# Reading the interface between a minibinder and ribonuclease VapC

The target is ribonuclease VapC from Methanotrichaceae.

Target sequence: MIVLDTSALIDLFRGGEEVKGVIGGDVTTTIINYYEIFVGIRRYRSKTEEKFFRRFFSDIRILDFNLTAAERSSEIMARLMDLGISINAFDILISGIAVASGGETLMTKDRDFLSIAKVTELNIKVY

Starting binder sequence: QEEEYESSYSRIARKILLIFLELAEEIAEENDDEDLKKYIKRTKNGEISESEAYYFLYRYLFIR

Predicted structure:
């Protein structure tokens, strides 16, 4: 199971060559990434994008932020704070969801995840 | 390994292309766009490669 961060989801839709070369296994994303996509859809009122994403997200698994994900996320955040590293809270929640759901790989273009990789066993692929 | 890798990407890309086709068909009907209707038919018949259709339909639907 591969977890796509928002940057990787967008790259996939645009037909990016790099994402084609690295996708393996079943594609999923998180409820946080769903939220980020729909913030953009609602701000720009793109009816075509809304129709596409509603149809697409009905076809792939969306990983929830549940109690287990909250525990994993809090562990990641605490470890980063112990190291003096400041990271976007949403990136931490995404990572905690991926760990809690048994995600094998998280794919992203956001280099902030390299810091998260230091404190978790999640295979994080930054491209 | 390589076959499984390509199959995984091919599965998600095909799902996306099918959605692109659905949306394009709605627009073609609403606008009475015969050229787009023909393009959609050619894609469904295999006359246009999925990779080419993906790129074209993405630009048509989402790039003004």
């Amino acid at each position: 199971m591969i977890v796509l961060d928002t940057s990787a989801l967008i790259d996939l839709f645009r037909g990016g060559e790099e994402v084609k070369g690295v996708i393996g296994g079943d594609v999923t994303t998180t409820i946080i990434n769903y939220y980020e996509i729909f913030v953009g859809i609602r701000r720009y009122r793109s009816k075509t994008e809304e129709k596409f994403f509603r149809r697409f997200f009905s076809d792939i698994r969306i990983l929830d932020f549940n109690l287990t994900a909250a525990e994993r996320s809090s562990e990641i955040m605490a470890r980063l704070m112990d190291l003096g590293i400041s990271i976007n809270a949403f990136d931490i929640l995404i990572s905690g969801i991926a760990v809690a759901s048994g995600g094998e790989t998280l794919m992203t273009k956001d280099r902030d995840f390299l810091s998260i990789a230091k404190v978790t066993e999640l295979n994080i692929k930054v491209y | 390994q390589e076959e499984e890798y390509e199959s995984s990407y091919s599965r998600i890309a095909r799902k996306i292309l099918l959605i692109f086709l659905e949306l394009a068909e709605e627009i073609a009907e609403e606008n009475d766009d015969e050229d787009l209707k023909k393009y959609i038919k050619r894609t469904k018949n295999g006359e246009i490669s999925e990779s080419e259709a993906y790129y074209f339909l993405y630009r048509y639907l989402f790039i003004r």

All structures and binding effects here come from computation, with nothing measured at the bench.

## Around the target's glycine-containing loops

Problem: With the starting binder as our reference, does mutating it by S8Y+Y54S+Y58Q reduce its affinity for the target?

Solution: Yes, predicted affinity falls sharply. In the reference, binder S8 and Y54 hydrogen-bond to the backbone of target G25 and L12, respectively, while binder Y58 rests against target F13 and R14. The candidate cannot be placed reliably on the target, so we cannot tell which mutation does the damage.

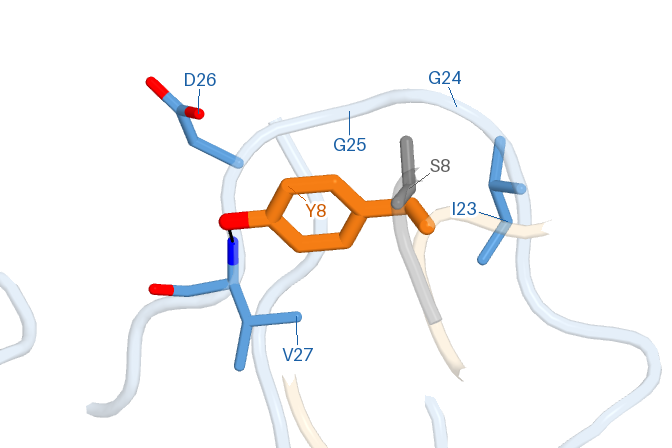
S8Y beside target I23 through V27, with the old side chain gray, the new one orange and target residues blue. Here and below, any dashes link polar atoms that lie close in one sampled model; the text follows the consensus of the predictions, so the two can differ.

Problem: Would the Y5D+S7T candidate bind less well than the reference?

Solution: No, it is predicted to bind about as well. Neither of these binder loop positions makes a lasting contact beforehand. Afterwards D5 touches target I23, to no evident benefit, and binder T7 stays free. We keep the reference.

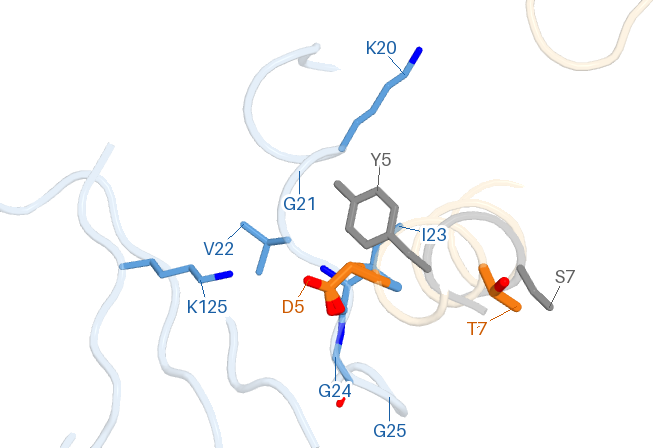
Y5D+S7T near target K20, I23, G24 and G25.

## Along the binder's first helix

Problem: Which word fits the binding of K15Y+I16W, stronger or weaker?

Solution: Much weaker, by prediction. Binder K15 originally hydrogen-bonds to the backbone of target D59, and binder I16 nestles among target L12, F52 and F56. No dependable complex emerges for the candidate. Tryptophan may overfill that hydrophobic site, though the tyrosine could share the blame.

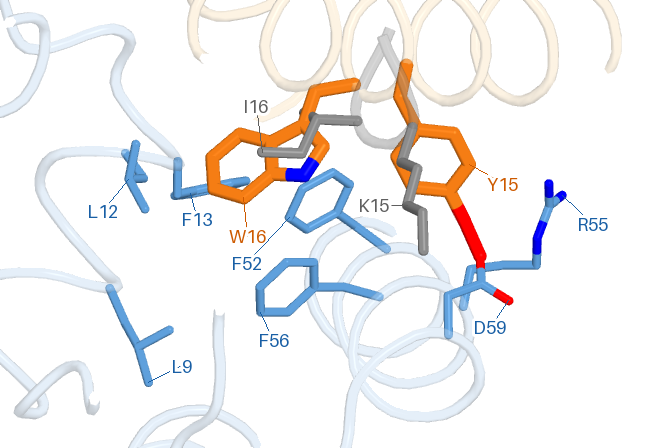
K15Y+I16W with target L12, F52, F56 and D59.

Problem: Is the L18R candidate a poorer binder than the reference?

Solution: No, it is predicted to be a better one, and it becomes the reference. Neither leucine nor arginine holds a steady target contact here, but binder E26 gains a salt bridge to target R55. The benefit may be indirect, perhaps because a charged side chain suits a spot outside the hydrophobic interface.

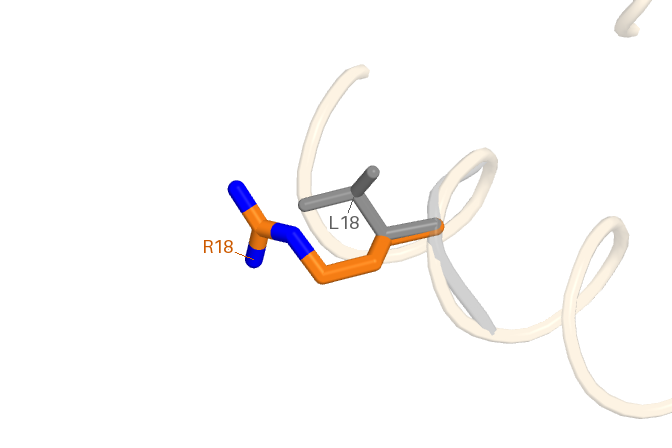
L18R, with no target residue near enough to draw.

Problem: Does the I27M candidate retain less affinity than the reference?

Solution: No, its computed affinity is about the same, and the reference stands. Neither side chain engages the target. Binder E26 loses its salt bridge to target K51, and binder Y54 its hydrogen bond to target F13, apparently at little cost.

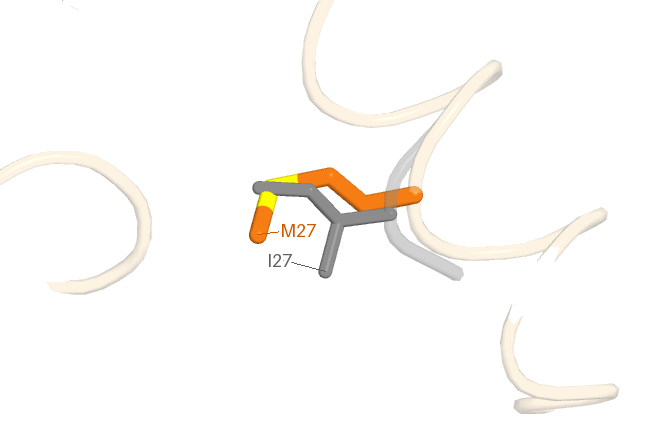
I27M, with no target residue within drawing range.

Problem: Does R11Y+I19V impair binding?

Solution: Yes, predicted binding is badly impaired. Binder R11 only grazes target D26, and tyrosine finds no lasting partner. Binder I19 lies against target F52, R55 and F56, whereas the shorter valine misses F56. Binder S8 also stops packing against target G25. Thinner hydrophobic packing is a plausible cause, but we cannot separate the mutations.

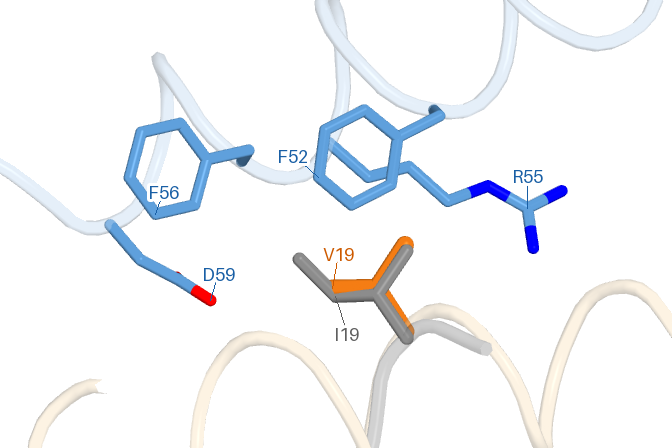
I19V facing target F52, R55, F56 and D59.

Problem: Does S8G reduce the binder's affinity?

Solution: No, modelled affinity stays roughly as it is, and we keep the reference. Serine sits against target G24 and G25 and hydrogen-bonds to the latter's backbone. Glycine maintains none of this, which suggests that those contacts are dispensable.

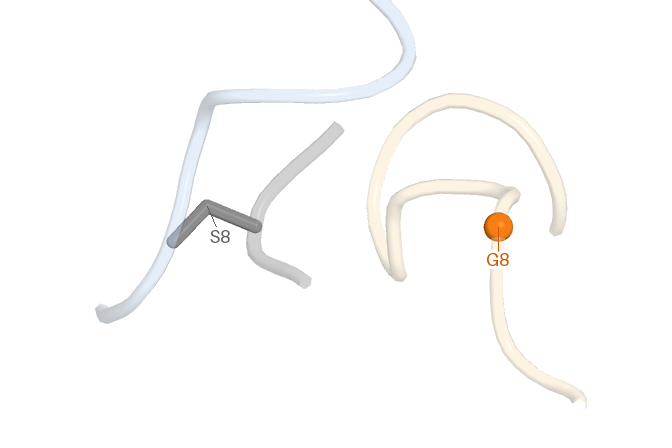
S8G, with the old binder laid onto the new pose and no target residue near enough to draw.

## Where the first and third helices meet the target

Problem: Would E22L+F62Y bind less well than the reference?

Solution: Yes, it is expected to bind far less well, and its placement is uncertain. Leucine cannot form binder E22's salt bridge to target R55. Tyrosine adds a hydroxyl where binder F62 fits among target F13, T48, E49 and F52. Either the lost charge pair or a buried polar group could be costly.

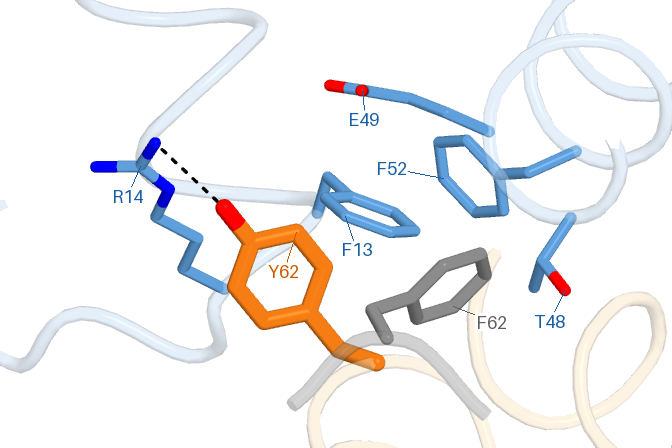
F62Y among target F13, T48, E49 and F52.

Problem: Stronger or weaker: how does Y9W+F62V bind?

Solution: Predicted binding is far weaker, with no trustworthy bound arrangement. In the reference, binder Y9 lies across target L12, K20 and I23, and binder F62 reaches target F13 and F52. Tryptophan might crowd the former site, while valine might leave the latter underfilled.

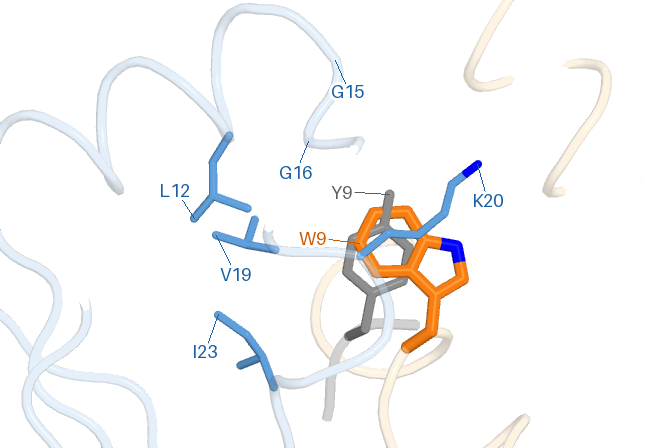
Y9W beside target L12, V19, K20 and I23.

Problem: Is Y5D+Y54H a poorer binder than the reference?

Solution: No, it is modelled as a better binder, and both mutations carry forward. Position 5 has no stable contact before or after. Binder Y54 hydrogen-bonds to the backbone of target L12 and F13; histidine bonds to target F13 and G15 while staying packed against G15. Binder Y9 also picks up target V19, and binder K15 settles against target D59, though binder E26 loses its bridge to target K51. The compact polar ring may suit this backbone better, but Y54H is not tested alone.

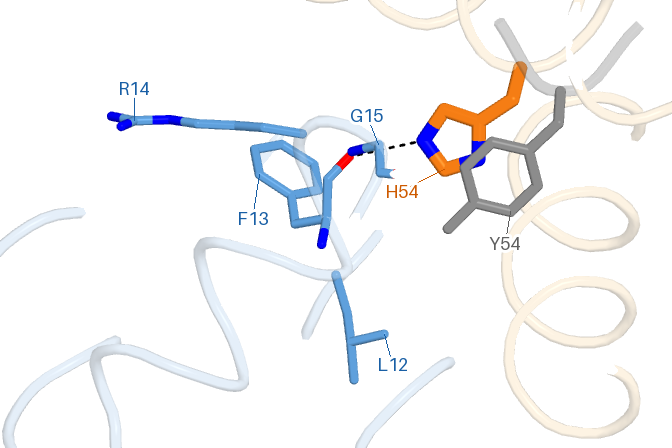
Y54H next to target L12, F13, R14 and G15.

Problem: Does the F20M candidate retain less affinity than the reference?

Solution: No, it is predicted to retain about the same. Methionine meets target F13 and F52 just as phenylalanine does, so hydrophobic bulk seems sufficient without a ring. The reference keeps F20.

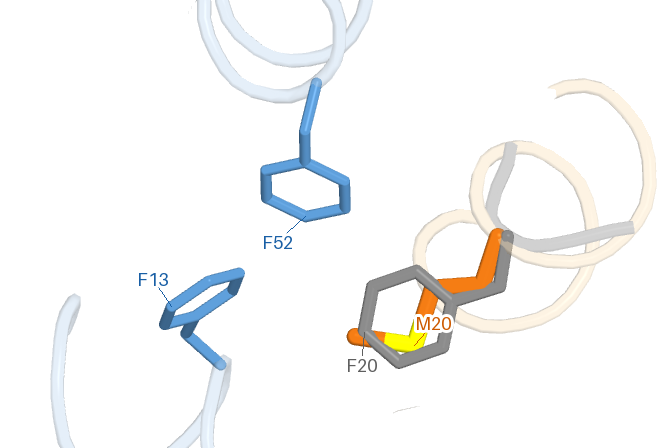
F20M with target F13 and F52.

Problem: Does K15H+I19N+E22Q impair binding?

Solution: Yes, computed binding suffers severely, and no credible complex results. In the reference, K15 leans on target D59 and I60, binder I19 covers target F52, R55 and F56, and binder E22 pairs with target R55. Putting a polar amide against aromatic rings while removing a salt bridge could explain the loss, though each mutation's share is unknown.

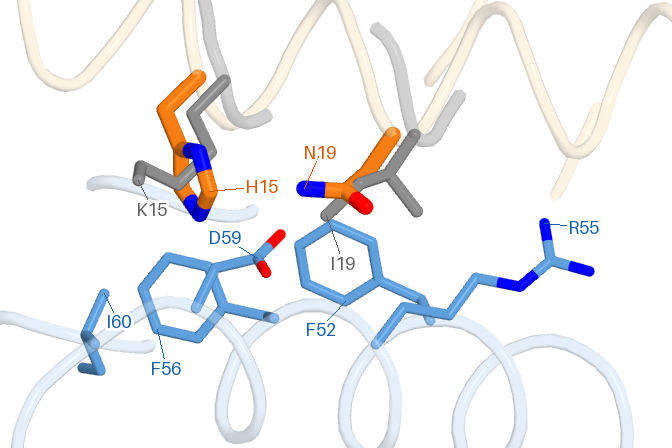
K15H+I19N near target F52, R55, F56, D59 and I60.

Problem: Does L61E+F62V reduce the binder's affinity?

Solution: Yes, predicted affinity drops steeply, leaving the binding mode unresolved. Binder L61 and F62 both touch target T48 in the reference, and the ring also meets target F13, E49 and F52. Glutamate may be unwelcome near target E49. Both candidates carrying F62V fare badly, which casts suspicion on valine without isolating it.

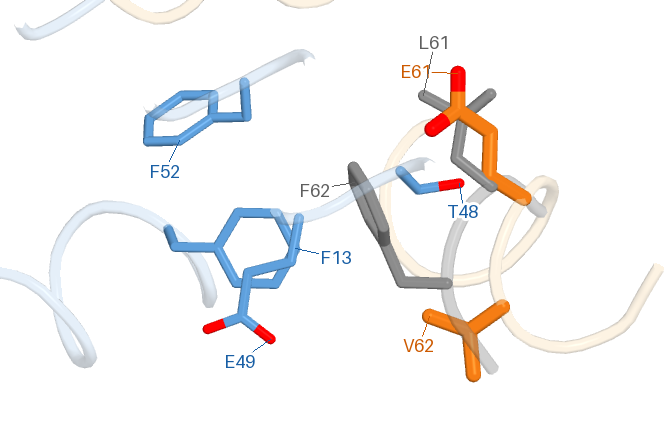
L61E+F62V beside target F13, T48, E49 and F52.

## Near target G25 and D59

Problem: Would S8G+K15L bind less well than the reference?

Solution: No, about as well in the prediction, so the reference stays. Glycine gives up serine's hydrogen bond and merely brushes target I23, G25 and V27. Leucine keeps lysine's contact with target D59 and trades target I60 for F56, a natural hydrophobic partner. Binder E26 regains its bridge to target K51.

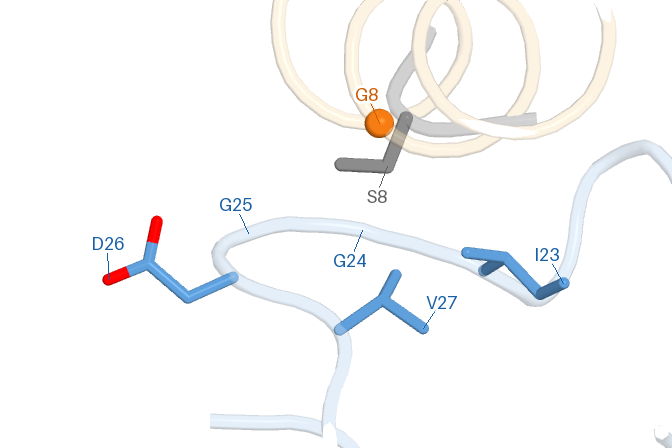
S8G alongside target I23 through V27.

Problem: Which word fits S8G alone on the present reference, stronger or weaker?

Solution: Neither; predicted binding is about equal, and the reference is unchanged. The hydrogen bond to target G25 again gives way to glancing contacts, while binder K15 gains a salt bridge to target D59. Serine still looks optional.

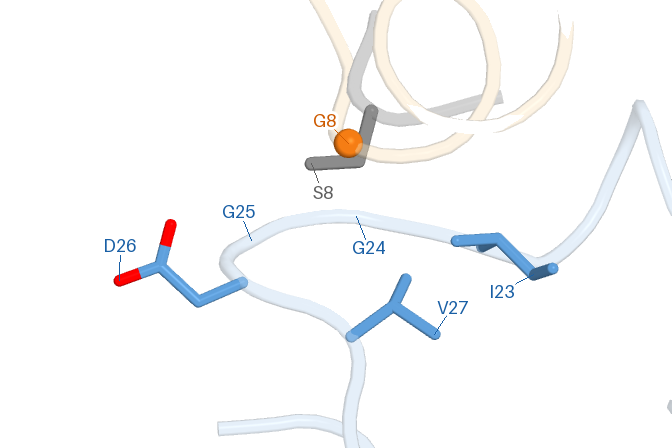
S8G facing target I23, G24, G25 and V27.

Problem: Is the K15Y candidate a poorer binder than the reference?

Solution: Yes, it is computed to be poorer. Tyrosine preserves the packing against target D59 and I60, adds target F56, and hydrogen-bonds to the backbone of target R55 and F56. These richer contacts do not explain the decline. Lost charge alone seems insufficient too, since leucine is tolerated alongside S8G.

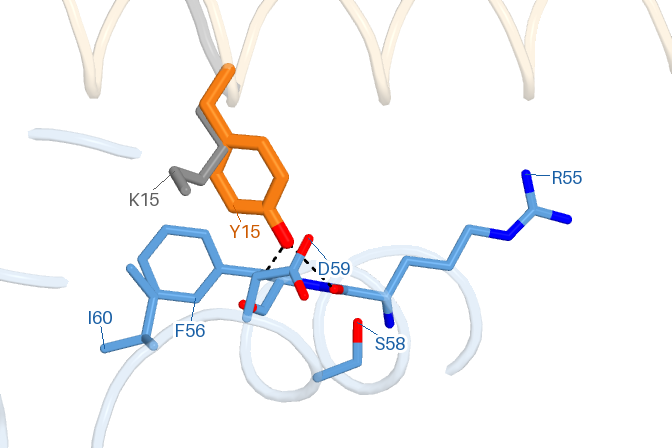
K15Y with target R55, F56, D59 and I60.

Problem: Does S8G+A13R+I27M retain less affinity than the reference?

Solution: No, it is predicted to hold more, and it becomes the reference. Where alanine makes no steady contact, binder R13 hydrogen-bonds to the backbone of target G16. Binder G8 only skims the loop that serine bonded to, position 27 stays off the target, and binder R11 gains a salt bridge to target D26. Since S8G and I27M are each neutral alone, arginine's long reach is a plausible explanation, although a combined effect remains possible.

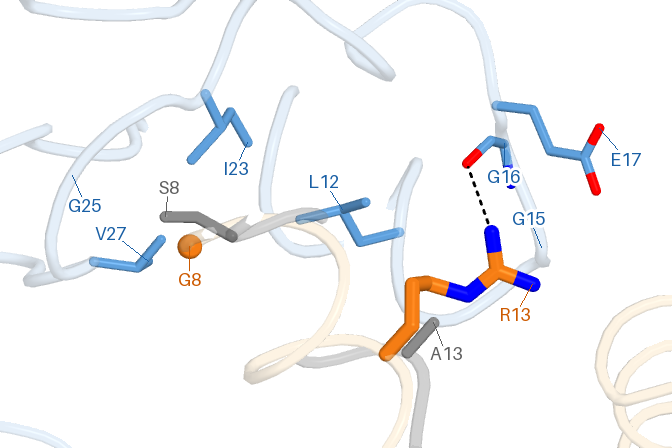
S8G+A13R near target G15, G16, E17, I23 and G25.

Problem: Does K15L+Y58F impair binding?

Solution: No, modelled binding is left essentially intact, and we keep the reference. Leucine exchanges lysine's hydrogen bond and salt bridge with target D59 for packing against target F56 and D59. Binder F58 rests on target F13 and R14 as tyrosine does, suggesting that the hydroxyl adds little.

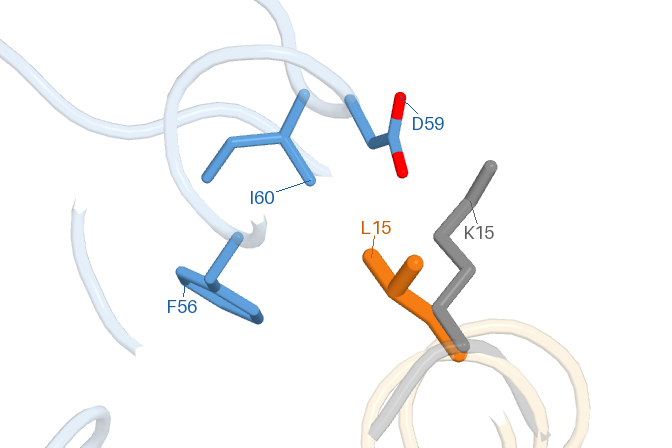
K15L beside target F56, D59 and I60.

## The interface as a whole

The best design carries Y5D+S8G+A13R+L18R+I27M+Y54H. It is predicted to bind far better than the starting binder, and its interface is modelled with confidence.

Final binder sequence: QEEEDESGYSRIRRKILRIFLELAEEMAEENDDEDLKKYIKRTKNGEISESEAHYFLYRYLFIR

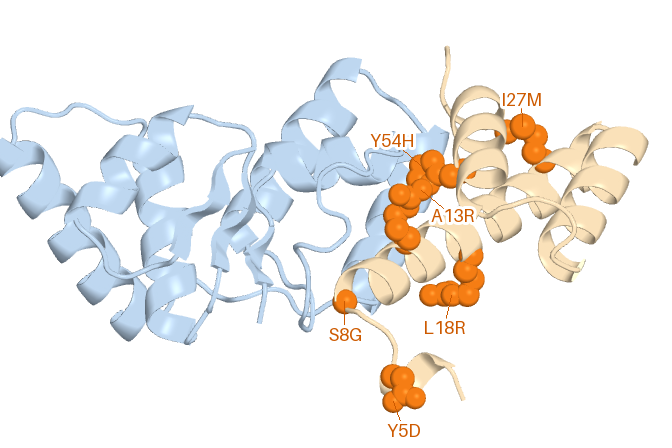
The final complex, with the target pale blue, the binder pale orange and side chains that differ from the start as orange spheres.

So what does this target want? The predictions favor a hydrophobic surface fitted to target L12, F13, F52 and F56. The binder supplies it through Y9, I12, I16, I19, F20 and L23 on its first helix, and Y58 and F62 on its third. Methionine is tolerated at position 20, as is phenylalanine at 58 alongside K15L.

Around that core, they favor polar side chains that reach the target's backbone: binder H54 to target F13 and G15, and binder R13 to target G16. Complementary charges line the edge. Binder R11 pairs with target D26, binder K15 and, in the final model, R18 with target D59, and binder E22 and E26 with target R55. Binder position 8 accepts serine or glycine.

The predictions argue against tyrosine at binder position 15. On the less certain evidence of combined mutations, they also discourage enlarging positions 8, 9 or 16, making I19 smaller or polar, removing the charge of E22, and replacing F62 with valine or tyrosine.